Q: The target is a phasin family protein from Rhodospirillales: MRDDYKHPGVAATKDDSIGSDRRLHARGSALAASSSAGAAFCATDKDLAALNTRVLQTELMVAALSCGQRQQYNTFVTTHQRMLVNQGQALQALFNRAHGAQGANRMNAFVTKLANDASQQVRSRDDYCQFMSGLFDEAMATSPEHFSQLVNKPWIVSRHGYRSCVVEASRHQPN

The starting minibinder is: DKLSRLTPAQEDELYDLLYQPLQVIKDNNGDPDDEEAQAEIARLKGKVKALLKKHAGMTDAEIFAHFMIV

Backbone model:
């Protein structure tokens, strides 16, 4: 059962979509696509920072493993250790708030799905390692006070599927 | 920094253990719900945690922050 990106026209990315019955990457709970647990749940700005940071970190770790960029990853996590600890705690708090006693399990499934999705990009792009090397350079050059700009890139935000509370409020027309 | 407490051999083992879950998923066509694959991934993550606790003195929070392992 190969996840063949060579399938005609409909790239495995769409068929491996985060949202639908194709929740193979988060099948245990369908967390990534239905990360909005119920209609009332949305991500605050602090939640989004934690989610976006985890996406970036997962992408960098997969690149370290797949492209031989271990020293870049070690330097990144050491340089940003305080921020990564803080954002990891914020991520745990998000999942505990959203899922209660299942928070740790749901967070683990979420991180596993992020890693699986990132590893699929390794196979789908000829320039993956060069692109990720540039991302490492940017991450290492970014000061802690500007890190949010790095992780707010649209392609990073799209990886986790959570919606901001501002967007969700507009969608539901809260007044 | 706690990662610097690892010897080169321990760092090699760390990254080998970090790589193996990706290989398990790849060998299972990216199906994260397969019970055998999930059990193997959990076992490998446990080895990473044990290595980092024993040789780098890292806490669970630090391990999660660095390597996304709960």
């Amino acid at each position: 059962m190969r996840d063949d990106y060579k399938h005609p026209g409909v790239a495995a990315t769409k068929d491996d979509s985060i949202g639908s019955d194709r929740r193979l990457h988060a099948r245990g709970s369908a967390l990534a696509a239905s990360s909005s647990a119920g209609a009332a749940f949305c991500a605050t700005d602090k939640d989004l920072a934690a989610l976006n940071t985890r996406v970036l970190q997962t992408e960098l770790m997969v690149a370290a493993l797949s492209c031989g960029q271990r020293q870049q990853y070690n330097t990144f996590v050491t340089t940003h250790q305080r921020m990564l600890v803080n954002q990891g705690q914020a991520l745990q708090a998000l999942f505990n708030r959203a899922h209660g006693a299942q928070g740790a399990n749901r967070m683990n499934a979420f991180v596993t799905k992020l890693a699986n999705d990132a590893s699929q990009q390794v196979r789908s792009r000829d320039d993956y390692c060069q692109f990720m090397s540039g991302l490492f350079d940017e991450a290492m050059a970014t000061s802690p006070e500007h890190f949010s700009q790095l992780v707010n890139k649209p392609w990073i935000v799209s990886r986790h599927g959570y919606r901001s509370c501002v967007v969700e409020a507009s969608r539901h027309q809260p007044n | 920094d706690k990662l610097s407490r690892l010897t080169p051999a321990q760092e090699d083992e760390l990254y080998d253990l970090l790589y193996q879950p990706l290989q398990v998923i790849k060998d299972n066509n990216g199906d994260p719900d397969d019970e055998e694959a999930q059990a193997e991934i959990a076992r490998l993550k446990g080895k990473v945690k044990a290595l980092l606790k024993k040789h780098a003195g890292m806490t669970d929070a630090e391990i999660f922050a660095h390597f996304m392992i709960v």

A: All structures and binding outcomes here are computed, not measured.

Q: What does Asp1Asn/Tyr15Trp do to the binder?

A: Computed binding goes up, making this the baseline. In helix 1, Trp15 gives up tyrosine's hydrogen bond to target Asn74 but keeps Leu65 and Arg70 and adds Ala64 and Tyr73. The pose shifts, bringing binder Leu18 against target Met61. The broader ring plausibly suits this largely nonpolar patch, though Asn1, still against target Thr78, may contribute.

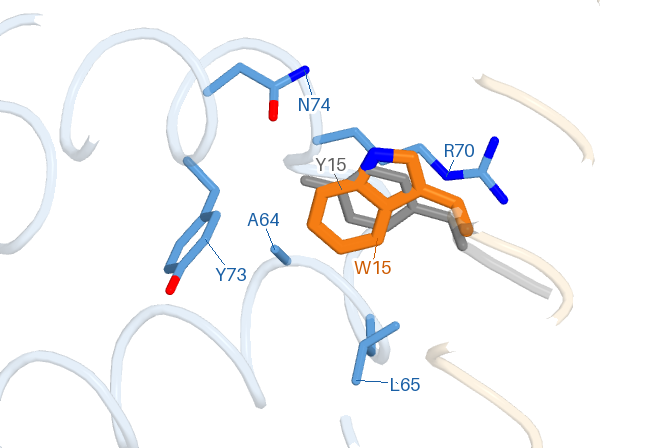
Tyr15Trp near target Ala64, Leu65, Arg70, Tyr73 and Asn74, with the old side chain gray, the new orange and the target blue. In every panel, a dashed line is a polar contact in that particular model; only those that persist from model to model count as bonds in the text.

Q: And Gly30Ala/His66Phe/Met68Pro?

A: Predicted binding goes up, and the baseline takes all three. Loop residue Ala30 rests on target Asn116, which glycine only grazes. Phe66, in helix 3, keeps histidine's packing on target Val77 and Gln81 and adds a backbone hydrogen bond to Gln57. Pro68 covers the same target residues as methionine, Arg54, Gln57, Thr58 and Met61, perhaps stiffening the tail. In the shifted pose, binder Ile69 reaches target Met61 and Ala115.

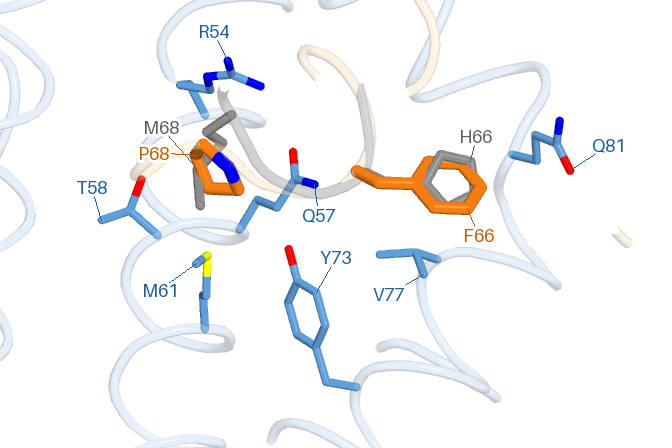
Met68Pro and His66Phe beside target Arg54, Gln57, Met61 and Val77.

Q: What about Tyr19Lys/Asp33Gly?

A: Computed binding holds level, so the baseline stays. Lys19, in helix 1, only brushes target Leu65, where tyrosine packs, suggesting that contact matters little. Loop position 33 makes no lasting contact either way.

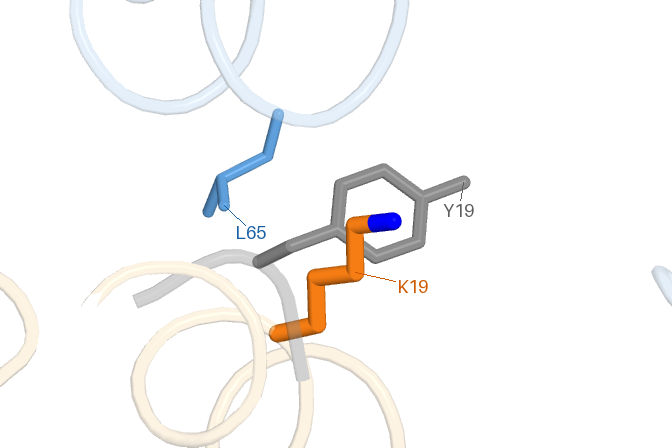
Tyr19Lys beside target Leu65.

Q: How does Asp12Glu/Asp31Glu/Phe64Ile fare?

A: It sends predicted binding down. Glu12 preserves helix 1's salt bridge to target Arg70, and loop position 31 stays clear. Ile64, in helix 3, loses phenylalanine's hold on target Arg54, Gly88, Gln92 and Met107, while binder Ala30 leaves target Asn116. Either loss could matter.

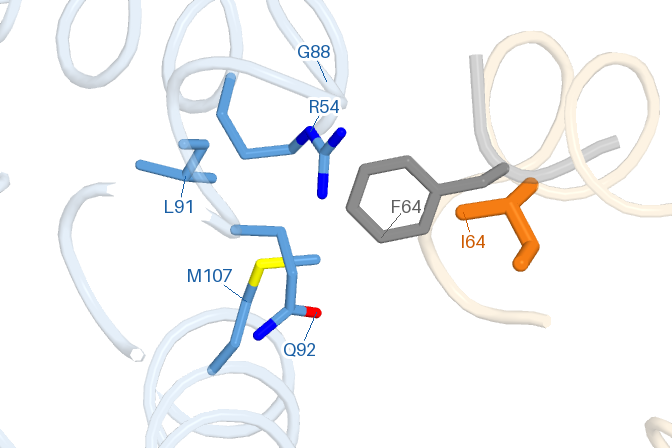
Phe64Ile near target Arg54, Gly88, Gln92 and Met107.

Q: And Glu11Asp/Phe64Ile/Phe67Met?

A: Down goes computed binding. The shorter Asp11, in helix 1, loses hydrogen bonds to target Gln71 and Asn74. Ile64 skims target Arg54 and Gln92, and Met67, in the tail, skims target Met61 and Tyr73, where the rings pack firmly. The pose shifts, and no single mutation can be blamed.

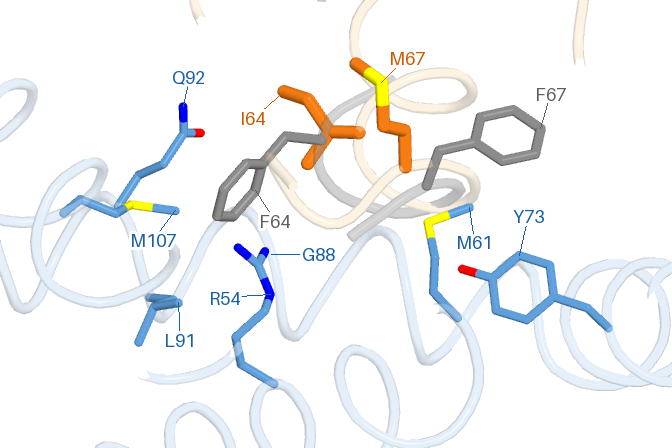
Phe64Ile and Phe67Met near target Arg54, Met61, Tyr73 and Gln92.

Q: What comes of Asn1His/Leu3Ile/Leu18Tyr?

A: Predicted binding goes down. At the N-terminus, His1 adds target Val77 while Ile3 loosens from target Asn74. Tyr18 reaches target Leu65 as well as Met61, but binder Phe66 loses its backbone bond to target Gln57. These mixed changes leave the cause unclear.

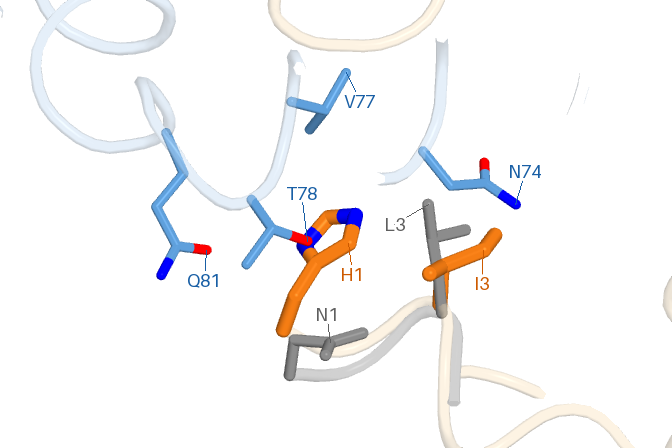
Asn1His and Leu3Ile beside target Asn74, Val77 and Thr78.

Q: What does Phe66Trp/Phe67Tyr do?

A: The pair takes computed binding down. Trp66 trades target Gln81 for packing on Met61 and Tyr73 and a hydrogen bond to Asn74, while Tyr67 loses Tyr73. Binder Glu11 and Leu18 lose target Asn74 and Met61 respectively, so the larger rings may displace their neighbors.

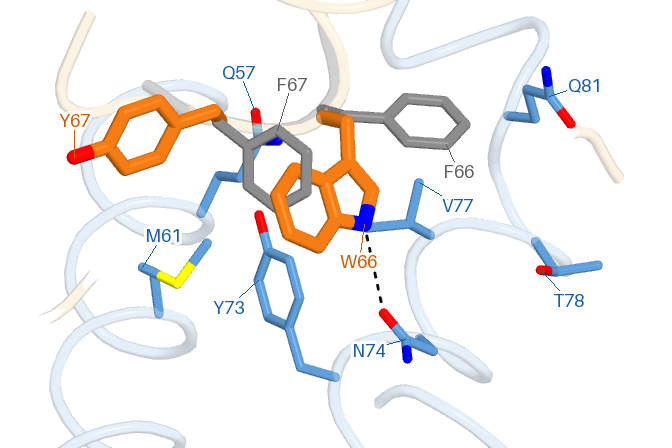
Phe66Trp and Phe67Tyr near target Met61, Tyr73, Asn74 and Val77.

Q: And Ala30Ser/Phe64Glu/Phe67Tyr?

A: There is no real change in predicted binding, and the baseline stands. Ser30 adds a hydrogen bond to target Asn116, Glu64 leaves the interface, and Tyr67 keeps only target Met61. Gains may offset losses, but Phe64's contacts appear not to be indispensable.

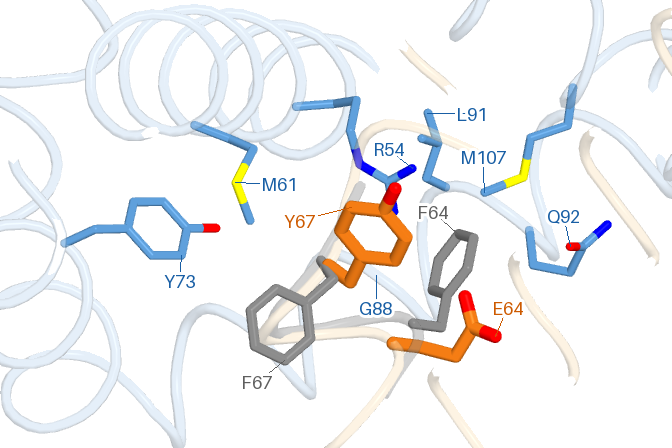
Phe64Glu and Phe67Tyr near target Arg54, Met61, Tyr73 and Met107.

Q: What about Tyr19Lys/Pro32Glu/Ala65Tyr?

A: Computed binding goes up, giving a new baseline. In helix 3, alanine touches target Leu84 and Val85, whereas Tyr65 stretches across Val85, Gly88 and Gln89, hydrogen-bonding to the last. Glycine's lack of a side chain plausibly leaves room for the ring. Lys19 and loop residue Glu32 loosen from target Leu65 and Ala109, so Tyr65 is the likeliest contributor, though binder Asn29 also gains a hydrogen bond to target Asn116.

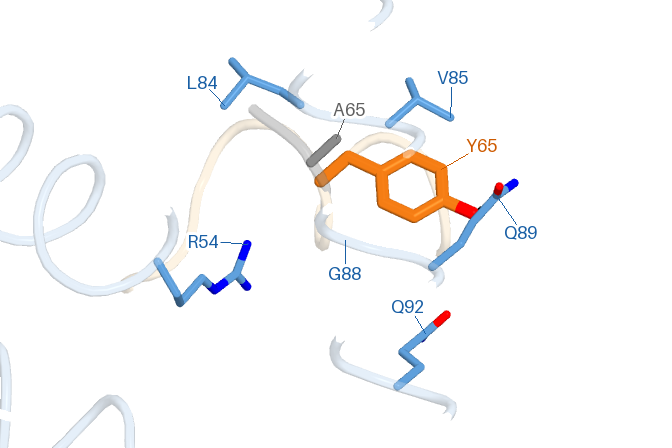
Ala65Tyr beside target Val85, Gly88 and Gln89.

Q: How does Leu22Phe/Pro68Leu fare?

A: Predicted binding goes down sharply. Phe22, in helix 1, keeps target Val62, Leu65 and Ala115 and adds Met61. Leu68 abandons proline's packing on target Arg54, Gln57 and Met61 for Gly88, making backbone bonds to the first two instead. The pose shifts and binder Leu18, Lys26 and Ala30 lose contacts, suggesting the wider fit is disturbed.

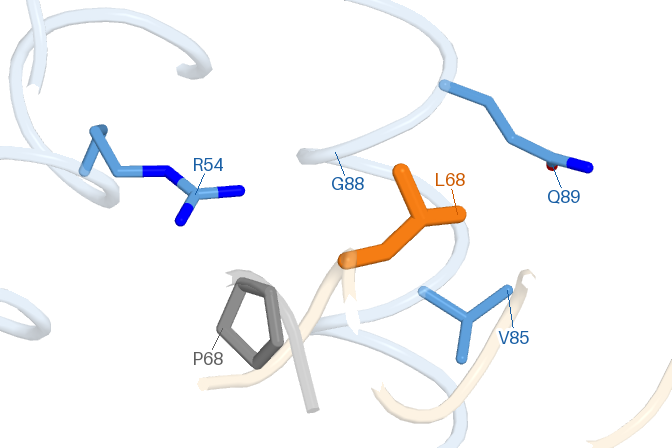
Pro68Leu near target Arg54 and Gly88, with the old binder laid onto the new pose.

Q: And Phe64Leu/Phe67Val?

A: Computed binding is about the same, so neither is kept. Leu64 retains target Gln92, Met107 and the backbone bond to Arg54, and Val67 still packs on target Met61. Smaller hydrophobic side chains seem adequate here.

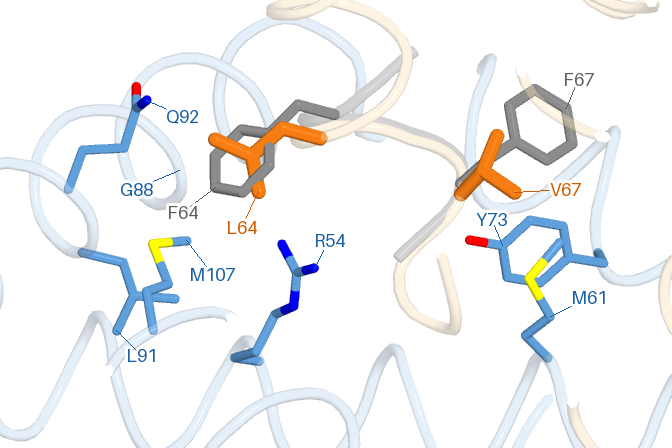
Phe64Leu and Phe67Val near target Arg54, Met61, Gln92 and Met107.

Q: What comes of Leu22Ile/Asn29Tyr/Pro68Gln?

A: Predicted binding goes a long way down. Ile22 makes only glancing contact where leucine packs, and loop residue Tyr29 loses the hydrogen bond to target Asn116. Gln68 bonds to target Arg54 and Asn108, but these polar contacts apparently cannot make up for the combined losses, proline's packing among them.

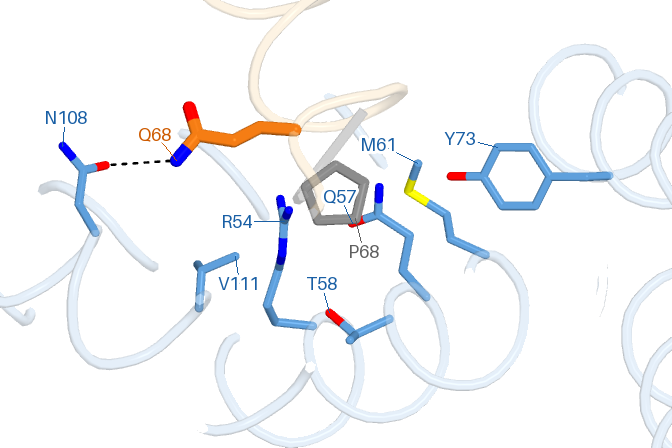
Pro68Gln near target Arg54, Gln57, Met61 and Asn108.

Q: What does Ile25Val/Asn29Gln do?

A: It brings computed binding down. The shorter Val25, in helix 1, keeps target Asn116 but loses Thr112, and Gln29 misses asparagine's hydrogen bond. Binder Lys45, in helix 2, also lets go of target Asn108. Side-chain length may matter in this corner.

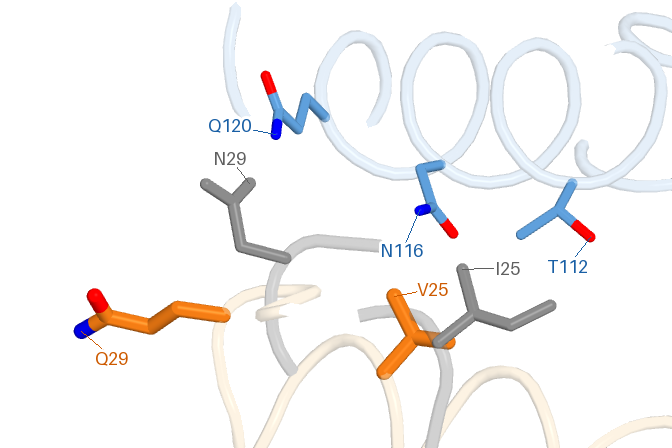
Ile25Val and Asn29Gln beside target Thr112 and Asn116.

Q: And Asn1Leu/Glu11Met/Lys45Arg?

A: Predicted binding hardly moves, leaving the baseline in place. Leu1 exchanges a hydrogen bond to target Thr78 for packing on Val77 and Gln81. Met11 cannot make glutamate's bond to target Asn74, and Arg45 bonds to target Thr112 instead of Asn108. These polar contacts look replaceable.

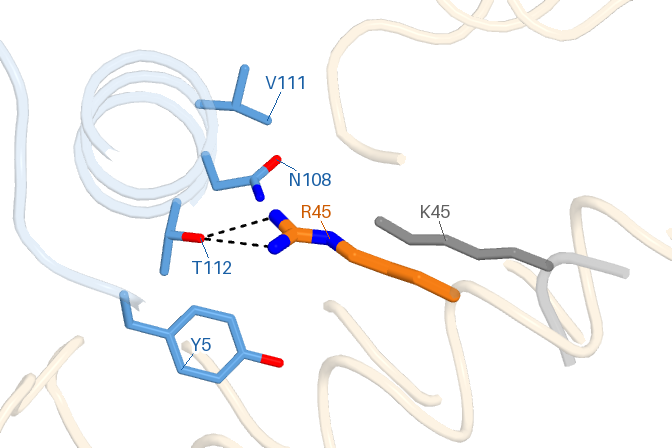
Lys45Arg near target Asn108 and Thr112.

Q: What about Glu32Pro/Phe66Asn/Pro68Val?

A: Computed binding goes down steeply. Pro32 stays clear of the target, and Asn66 keeps target Val77 but sheds Gln81, Leu84 and Val85. Val68 retains proline's partners, yet binder Leu18 and Asn29 lose theirs. Proline's backbone constraint may matter beyond what it touches.

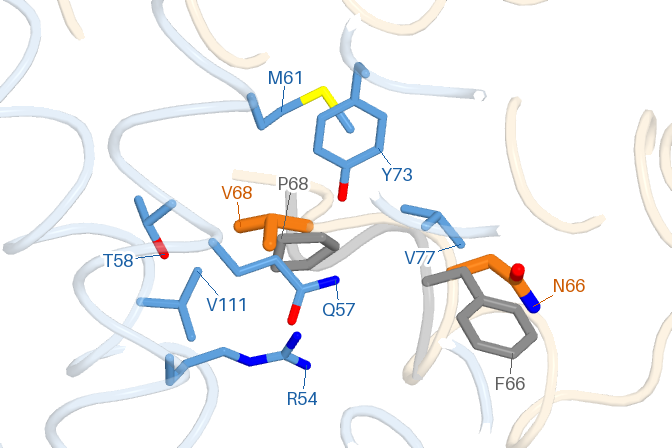
Pro68Val and Phe66Asn near target Arg54, Gln57, Met61 and Val77.

Q: How does Tyr65His/Phe67Asp fare?

A: Predicted binding goes down as the pose shifts. His65 trades target Gly88 and Gln89, hydrogen bond included, for Gln81 and Leu84. Asp67 scarcely reaches target Met61, a nonpolar partner that probably suits a charge poorly.

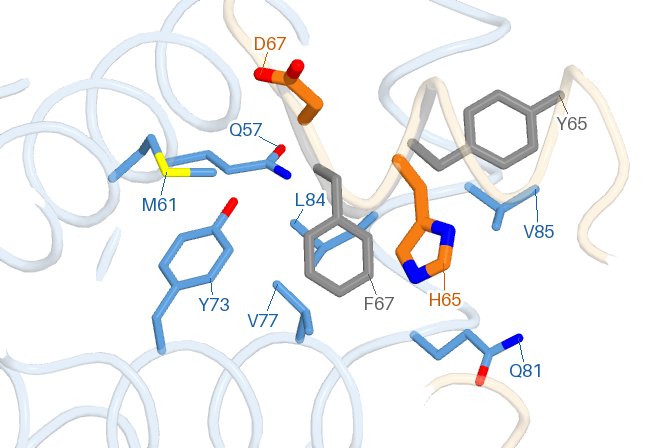
Tyr65His and Phe67Asp near target Met61, Gln81, Leu84 and Val85.

Q: And Asn29Gly/Phe66Asn?

A: Computed binding is essentially unchanged, and the baseline remains. Gly29 loses the bond to target Asn116, and Asn66 keeps only its backbone bond to target Tyr73. Both losses seem tolerable, which points toward Pro68Val in the earlier Phe66Asn design and Ile25Val in the Asn29Gln one.

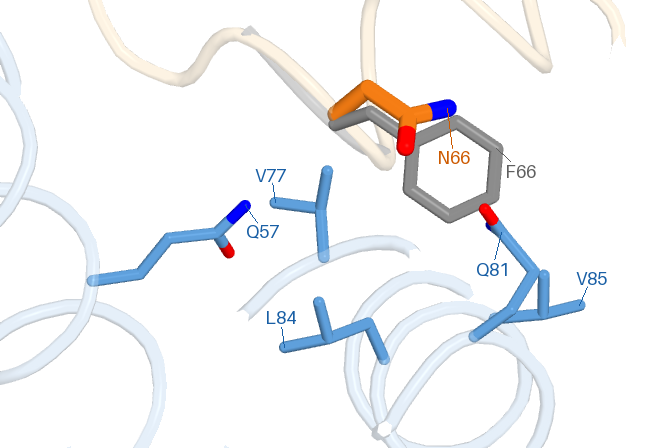
Phe66Asn near target Val77, Gln81, Leu84 and Val85.

Q: Which design is best overall?

A: The one combining Asp1Asn/Tyr15Trp, Gly30Ala/His66Phe/Met68Pro and Tyr19Lys/Pro32Glu/Ala65Tyr. Its predicted binding is far above the start's, with a confidently modelled interface: NKLSRLTPAQEDELWDLLKQPLQVIKDNNADEDDEEAQAEIARLKGKVKALLKKHAGMTDAEIFYFFPIV

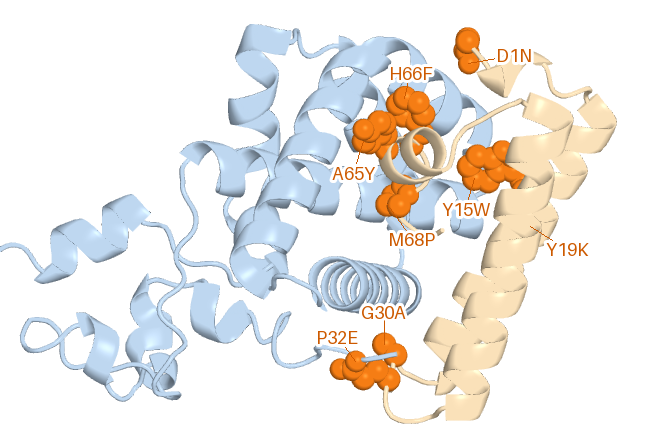
The final complex, with the target pale blue, the binder pale orange and side chains differing from the start as orange spheres.

Q: What does this target want from a binder?

A: The predictions favor a hydrophobic face on binder helix 1: Trp15 against target Ala64, Leu65, Arg70 and Tyr73, Leu18 and Leu22 around Met61, Val62 and Leu65, and Ile25 reaching Thr112. An acid at binder position 12 pairs with target Arg70. Toward the binder's C-terminus, they favor Tyr65 over target Gly88 and Gln89, and Pro68 against target Arg54, Gln57 and Met61. Binder positions 19, 29, 64, 66 and 67 allow some variation.

They argue most strongly against replacing Pro68, since every such design loses heavily, and also against Ile64, Val25, Trp66 and Asp67 in the binder. Because mutations always come in groups, each of these preferences is an inference.